How does a protein grip a surface that is mostly greasy but dotted with charge? This site on a bacterial YybH family protein mixes phenylalanines and small helix residues with glutamates and exposed loops. A binder has to cover the nonpolar parts without stranding the polar ones.

The target sequence: MTEVFQRGDVDAVLSHYTEDAAVAFEPGKPVSGAAALRAGFEAFAAVTPVFHYDRGHDVMISGDVAVHIAPWTMTGTAPGGTAITEQGLSVATLRRQPDTTWKIAVDNPYGDHLLTAME

The starting binder, a nanobody: QVQLVESGGGLVQAGGSLRLSCAASGRTFSPFYMGWFRQAPGKEREFVAAINSIFGSTYYADSVKGRFTISRDNAKNTVYLQMNSLKPEDTAVYYCAANFFPPRSTKAENYDYWGQGTQVTVSS

Structure prediction before any mutation:
Amino acid sequence: MTEVFQRGDVDAVLSHYTEDAAVAFEPGKPVSGAAALRAGFEAFAAVTPVFHYDRGHDVMISGDVAVHIAPWTMTGTAPGGTAITEQGLSVATLRRQPDTTWKIAVDNPYGDHLLTAME
Amino acid sequence: QVQLVESGGGLVQAGGSLRLSCAASGRTFSPFYMGWFRQAPGKEREFVAAINSIFGSTYYADSVKGRFTISRDNAKNTVYLQMNSLKPEDTAVYYCAANFFPPRSTKAENYDYWGQGTQVTVSS
């Protein structure tokens, strides 16, 4: 996923998602549908992001459902050369497909956003 | 190479309305968020409102919810802030801002590009 984002190949990224997948490109605001997902991934790719998962991950599997949890950091470049750094907690739900491969059904890079929003 | 230009500021009576505009230069300028901050004399810049350029979702500071409306015109690469029911405490320099990745907070340090500011003064 990080390597594919760096190359900017949105079609390859989408191949890892279920047809009905939801992705939260904004904290707490998931979107669905191929056009929306493509638009969101194209926007993310525009800053040539590099994601790092240096703190590891948890994977929990029950039947045809899996949850993947990983803290991430990201570096990227805005138009004009401005450096971007960000961080978050990826919480992704995966679904086993009929061909036994796993695809992402819900992708939430901002899994900790309610903790950081400060009630 | 990237410029944000505000307009529409001025003097207005309390209870009145103003509409601010922020035009972004560049045919390839496609920020993830565009929005507004304001700074009153002796205070830090504070978040006012933002809109997502891709999905159209909007965000407002609690102090302006229900009174201010942010909108966009992607064909003109412009965002607008409609300010209604203005109060003297809305008096500030209003800055247009943009960033290219979702920030974790509404702090000014998370925005990449800034306009020069436009003065809004609300008289009692």

Numbering runs sequentially along each chain and follows no antibody scheme. Every structure and binding effect here is computed, and none is measured. Edits are always to the binder, and each variant is built on and compared with the incumbent, the best design so far.

Begin with tryptophan in place of Tyr33, methionine in place of Phe55, phenylalanine in place of Tyr59 and serine in place of Arg104. Both tyrosines hydrogen-bond to target Glu26, Phe55 lies against target Phe25, Val31, Ala36 and Gly40, and Arg104 forms a salt bridge with target Asp112. What is the expected effect on binding? The edits are expected to diminish it greatly. No reliable pose emerges, so there are no new contacts to read. Removing several polar anchors at once is a plausible cause.

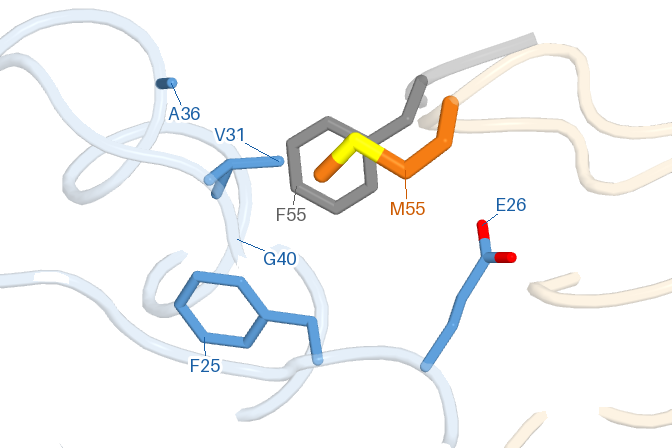
Methionine in place of Phe55 near target Phe25, Glu26, Val31, Ala36 and Gly40, with the old side chain gray, the new one orange and the target blue. Dashes in these pictures mark polar contacts in a single prediction; a bond that most other predictions lack is treated as absent in the text.

Take valine in place of Phe55, aspartate in place of Ser57 and methionine in place of Tyr113. Phe55 covers its nonpolar patch, Ser57 hydrogen-bonds to target Glu26, and Tyr113 bonds to the backbone of target Pro79. Do these edits help or hurt? They are predicted to hurt. The pose shifts, valine keeps only target Val31, methionine rests on target Gly80, and aspartate finds no steady partner. A carboxylate beside Glu26 probably repels where a hydroxyl could bond.

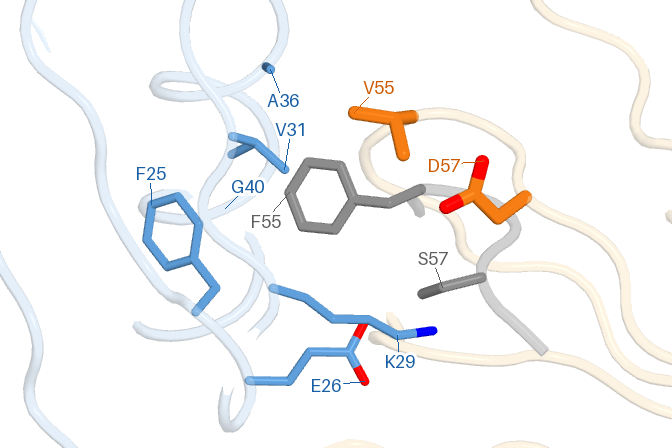
Valine in place of Phe55 and aspartate in place of Ser57, with target Phe25, Glu26, Lys29 and Val31 among the residues drawn.

Consider alanine in place of Phe29, tyrosine in place of Phe100 and glycine in place of Pro102. Phe29, in CDR1, has no steady contact. In CDR3, Phe100 meets target Val47, Ala78 and Pro79, and Pro102 meets target Phe44 and Tyr110. Is the set expected to be affinity-enhancing or affinity-reducing? It is expected to be enhancing, and it becomes the incumbent. Tyr100 keeps Ala78 and Pro79, Ala29 and Gly102 only graze the target, and binder Phe101 picks up Val47. Glycine may let the loop settle, though no edit can be credited alone.

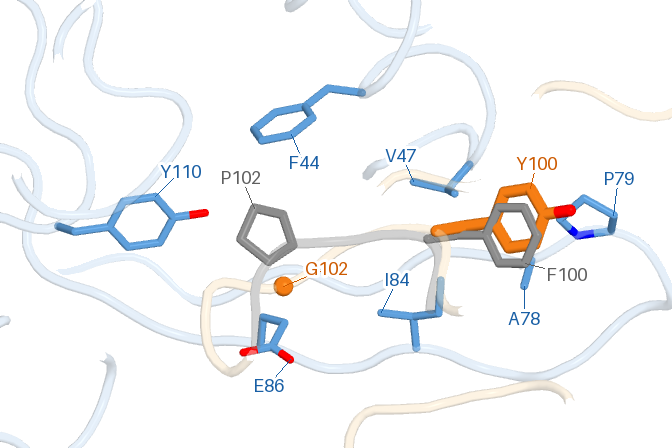
Tyrosine in place of Phe100 and glycine in place of Pro102 near target Phe44, Val47, Ala78, Pro79 and Tyr110.

Now put tyrosine in place of Phe101, lysine in place of Thr106 and histidine in place of Tyr113. Phe101 nestles among target Phe44, Val47, Met74, Ile84 and Glu86. Thr106 hydrogen-bonds to target Glu119, and Tyr113 holds target Ala78 and Pro79. What should happen to binding? It is expected to diminish. Tyr101 retains only Phe44 and Val47, Lys106 loses Glu119, and His113 merely brushes the target. The largely nonpolar pocket around position 101 may have little tolerance for a hydroxyl.

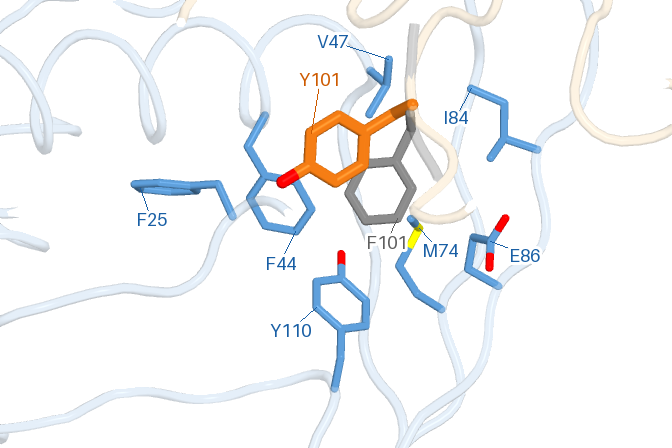
Tyrosine in place of Phe101 near target Phe44, Val47, Met74, Ile84 and Glu86.

Try histidine in place of Asp112, which only skims target Ala78, Thr82 and Ile84. Does it help or hurt? It is predicted to help, and this variant takes over as incumbent. His112 settles against Ile84, binder Tyr113 gains Thr82, and binder Arg104 gains a salt bridge to target Glu86. A mostly neutral ring likely suits isoleucine better than a carboxylate does, and it removes a negative charge from the neighborhood of Glu86.

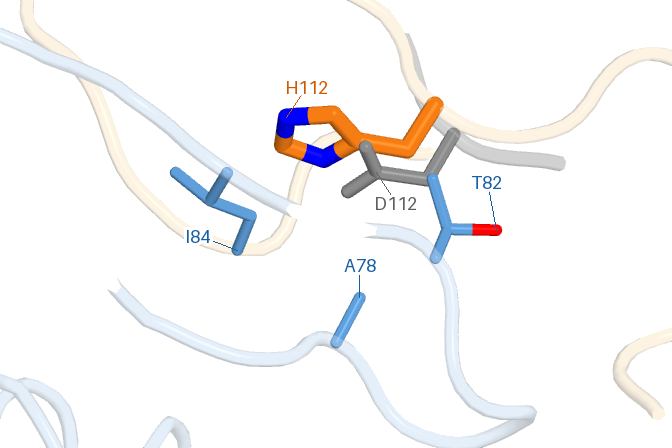
Histidine in place of Asp112 beside target Ala78, Thr82 and Ile84.

Suppose lysine goes in place of Arg27, leucine in place of both Ile54 and Phe55, and arginine in place of Tyr113. Arg27 grazes target Pro79, Ile54 sits on target Ala39 and Ala43, and Phe55 covers its patch. Tyr113 now hydrogen-bonds to target Pro79 and Thr82. Should affinity rise or fall? It is expected to fall sharply. Leu54 slides toward target Phe25 and Gly40, Leu55 meets only target Glu26 and Val31, Arg113 makes none of the tyrosine's hydrogen bonds, and Lys27 has no partner. Two well-fitted rings go at once, which probably explains much of the loss.

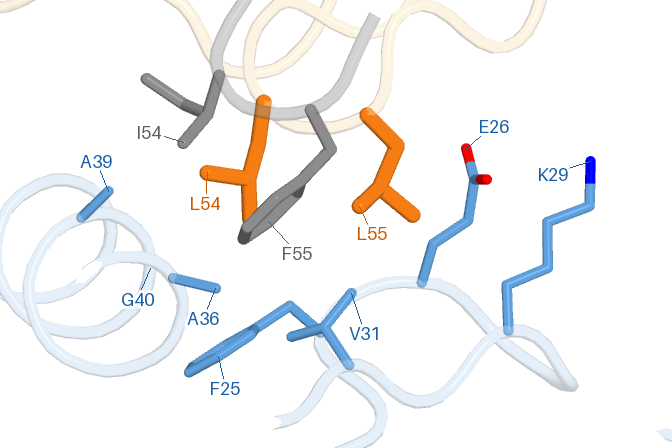
Leucines in place of Ile54 and Phe55 near target Phe25, Val31, Ala36, Ala39 and Gly40.

Take lysine in place of Arg27, histidine in place of Phe32 and threonine in place of Phe101. Arg27 is peripheral, Phe32 spans target Phe25, Glu26, Ala43 and Phe44, and Phe101 occupies its pocket. What is the expected effect? Binding is expected to diminish greatly. His32 bonds to the backbone of Ala43 but leaves Phe25 and Glu26, while Thr101 reaches only target Ile84 and Glu86. Lys27 is again unengaged. The new hydrogen bond seems poor payment for so much lost nonpolar contact.

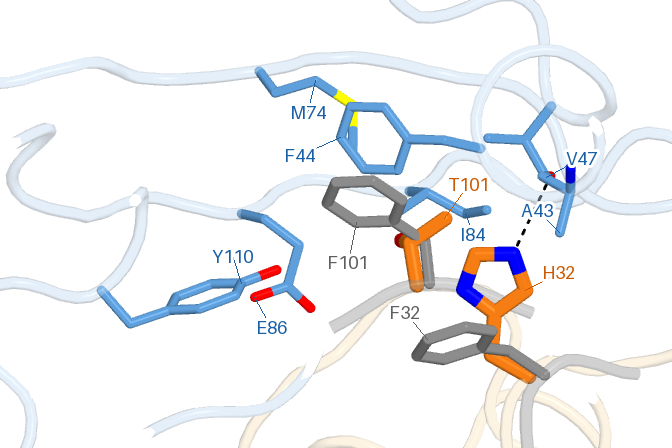
Threonine in place of Phe101 and histidine in place of Phe32 near target Ala43, Phe44, Val47, Ile84 and Glu86.

Consider valine in place of Ser53, proline in place of Ser105, arginine in place of Thr106 and serine in place of Asn110. Asn110 brushes target Glu86, and the others have no steady contact in the incumbent. Do they help or hurt? They are predicted to help, and all four are carried forward. None of the new residues steadily touches the target, so contacts do not explain the gain. Proline might stiffen CDR3, but that is conjecture.

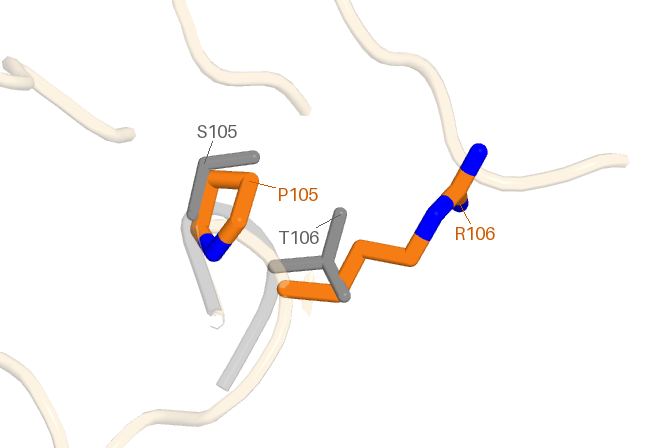
Arginine in place of Thr106 and proline in place of Ser105, with no target residue near enough to draw.

Put phenylalanine in place of Tyr100, whose ring rests on target Ala78 and Pro79. Is this expected to enhance or reduce affinity? It is expected to do neither, and the incumbent stays. Phenylalanine makes the same contacts, which suggests that the hydroxyl contributes little here.

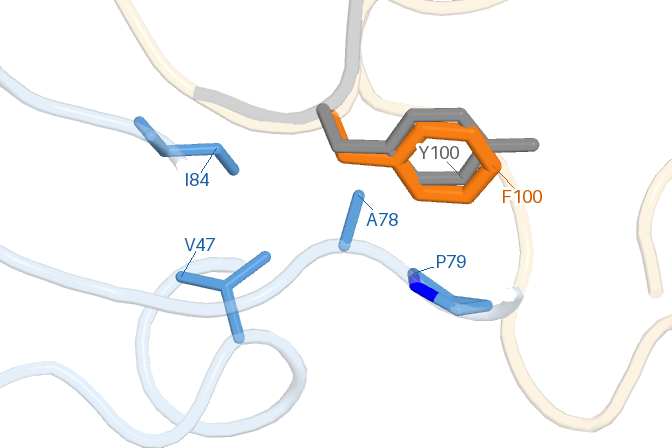
Phenylalanine in place of Tyr100 near target Val47, Ala78, Pro79 and Ile84.

Try asparagine in place of Ser57, a hydrogen-bond partner of target Glu26. What should this do to binding? It is expected to have essentially no effect, so serine remains. Asn57 keeps the bond and also leans on target Glu26 and Lys29. Set beside the earlier aspartate, this suggests that the position suits a neutral hydrogen-bond donor, with some freedom in size.

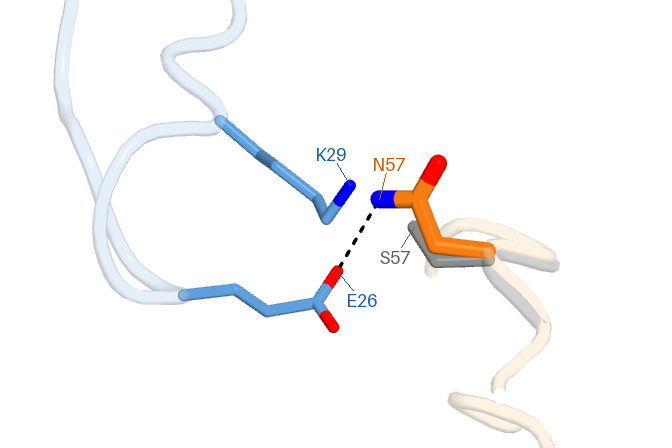
Asparagine in place of Ser57 beside target Glu26 and Lys29.

Now put proline in place of Phe32, the ring against target Phe25, Glu26, Ala43 and Phe44. Does it help or hurt? It is predicted to hurt badly. Proline only grazes Ala43, and binder Phe101 loses target Val47 and Phe51. This single edit shows how much the modelled interface depends on position 32. The ring probably both covers the target and braces Phe101, though proline may also distort CDR1.

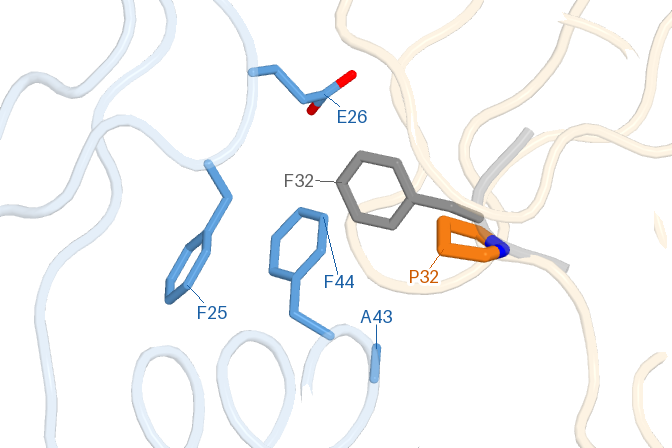
Proline in place of Phe32 near target Phe25, Glu26, Ala43 and Phe44.

Take leucine in place of Phe55, tyrosine in place of Gly102 and lysine in place of Pro103. Phe55 covers its patch, Gly102 skims target Glu86 and Tyr110, and Pro103 lies against target Pro27 and Tyr110. Is the set expected to be enhancing or reducing? It is expected to be strongly reducing. Lys103 keeps the proline's partners and bonds to the backbone of target Gln87, but Leu55 holds only target Phe25. Tyr102 reaches target Phe25, Glu26, Gly40 and Phe44, while binder Phe32 loses the first two. The added ring appears to displace existing contacts.

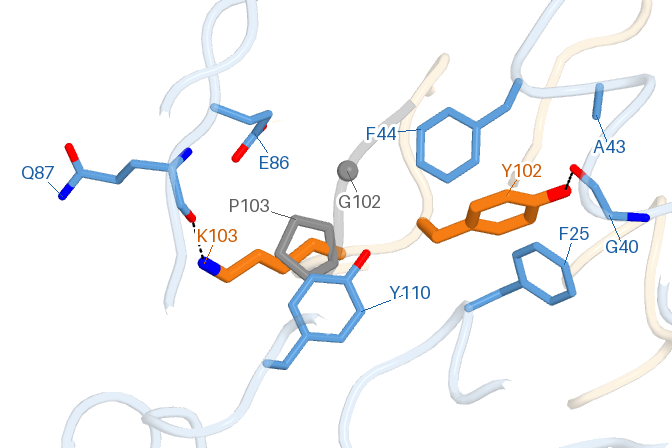
Tyrosine in place of Gly102 and lysine in place of Pro103, with the old binder laid onto the new pose near target Phe25, Gly40, Phe44, Gln87 and Tyr110.

Consider tryptophan in place of Phe32, lysine in place of Phe101 and phenylalanine in place of Pro103. Both old rings touch target Phe44, and the proline meets target Pro27 and Tyr110. What is the expected effect? Binding is expected to diminish greatly. Trp32 keeps only target Phe25 and Ala43, Lys101 only Phe44 and Val47, and Phe103 trades Pro27 for Glu86. Binder Tyr113 also loosens its hold. A charge in the greasy pocket is a likely cost, and the larger ring at 32 covers fewer residues.

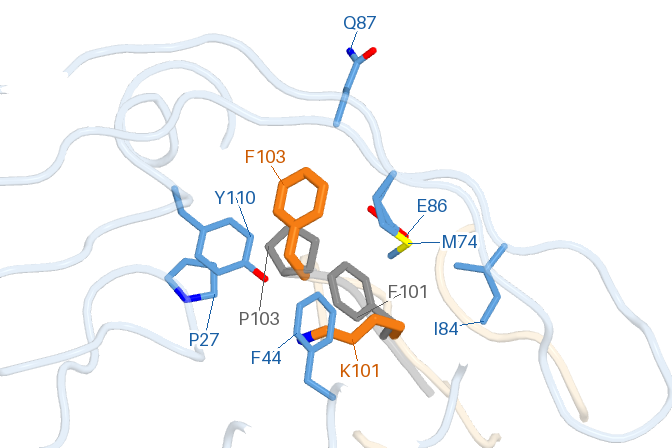
Lysine in place of Phe101 and phenylalanine in place of Pro103 near target Pro27, Phe44, Met74, Glu86 and Tyr110.

Suppose methionine goes in place of Arg27, phenylalanine in place of Gly102, alanine in place of Pro103 and lysine in place of Tyr113. Arg27 has no steady partner and Gly102 little contact. Pro103 meets target Pro27 and Tyr110, and Tyr113 grips target Ala78, Pro79 and Thr82. Do the edits help or hurt? They are predicted to hurt. Met27 stays unengaged, Ala103 keeps only Pro27, and Lys113 only the backbone bond to Pro79. Phe102 takes target Phe25 and Glu26 from binder Phe32, again suggesting crowding.

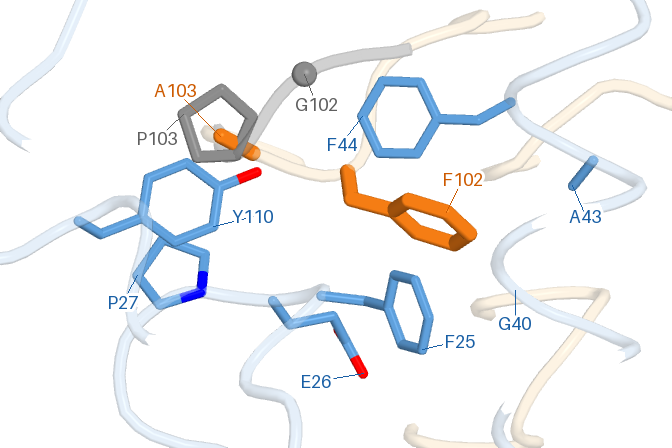
Phenylalanine in place of Gly102 and alanine in place of Pro103, with the old binder laid onto the new pose near target Phe25, Glu26, Pro27, Phe44 and Tyr110.

Try leucine in place of Phe55, phenylalanine in place of Tyr59 and glutamate in place of Phe101. The two old phenylalanines cover nonpolar surfaces, and Tyr59 bonds to target Glu26 while lying against Lys29. Should affinity rise or fall? It is expected to fall steeply. No trustworthy pose is found. Plausibly, glutamate is unwelcome in a greasy pocket bordered by target Glu86, and phenylalanine at 59 has no hydroxyl to offer Glu26.

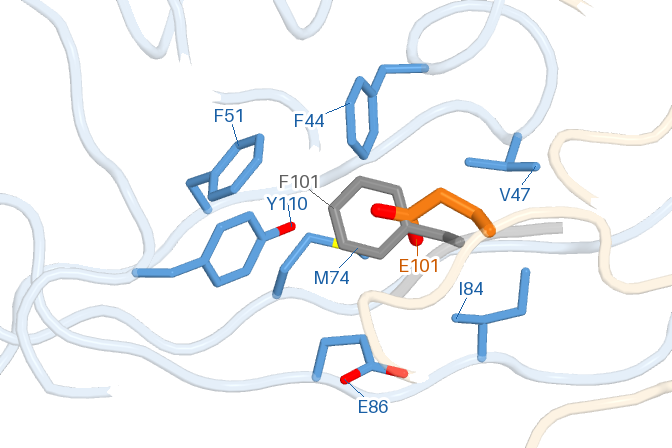
Glutamate in place of Phe101 near target Phe44, Val47, Phe51, Met74, Ile84 and Glu86.

Take tyrosine in place of Arg27, leucine in place of Phe55 and tyrosine in place of Gly102. Arg27 is unengaged, Phe55 spans target Phe25, Val31, Ala36 and Gly40, and Gly102 skims target Glu86 and Tyr110. What should happen to binding? It is expected to diminish greatly. Tyr27 finds no partner, and Leu55 meets only target Phe25 and Glu26. This time Tyr102 turns toward target Ile84, Thr85 and Glu86, while binder Phe32 loses Phe44 and Phe101 loses Phe51. Whichever way it points, a ring at 102 seems to disturb these two.

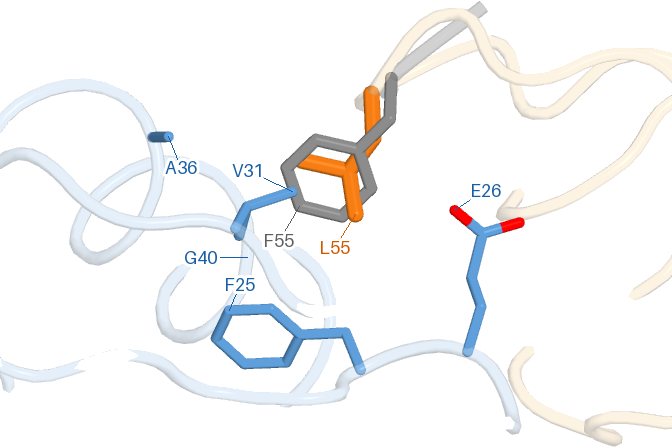
Leucine in place of Phe55 near target Phe25, Glu26, Val31, Ala36 and Gly40.

The best design overall carries Ala29, Val53, Tyr100, Gly102, Pro105, Arg106, Ser110 and His112. It is predicted to bind far better than the start, with a confidently modelled interface.

Its sequence: QVQLVESGGGLVQAGGSLRLSCAASGRTASPFYMGWFRQAPGKEREFVAAINVIFGSTYYADSVKGRFTISRDNAKNTVYLQMNSLKPEDTAVYYCAANYFGPRPRKAESYHYWGQGTQVTVSS

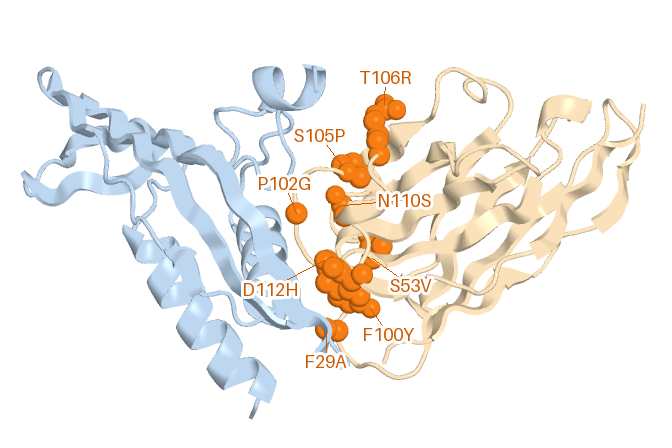
The whole final complex, with the target pale blue, the binder pale orange and the side chains that differ from the start as orange spheres.

What, then, does this target want? The predictions favor phenylalanine at binder position 32 against target Phe25 and Phe44, at 55 across Val31, Ala36 and Gly40, and at 101 in the pocket lined by Phe44, Val47, Phe51, Met74 and Ile84. They favor neutral donors around target Glu26, supplied by binder Tyr33, Tyr59 and serine or asparagine at 57. Along the target's Ala78 to Glu86 stretch, they favor phenylalanine or tyrosine at binder position 100, histidine over aspartate at 112, tyrosine for both packing and hydrogen bonds at 113, and Arg104 paired with Glu86.

They disfavor proline at 32, smaller side chains at 55, polar or charged ones at 101, bulky rings at 102 and acids beside the target's glutamates. Apart from the proline and the aspartate at 112, these warnings rest on edits made in groups, so they are less certain.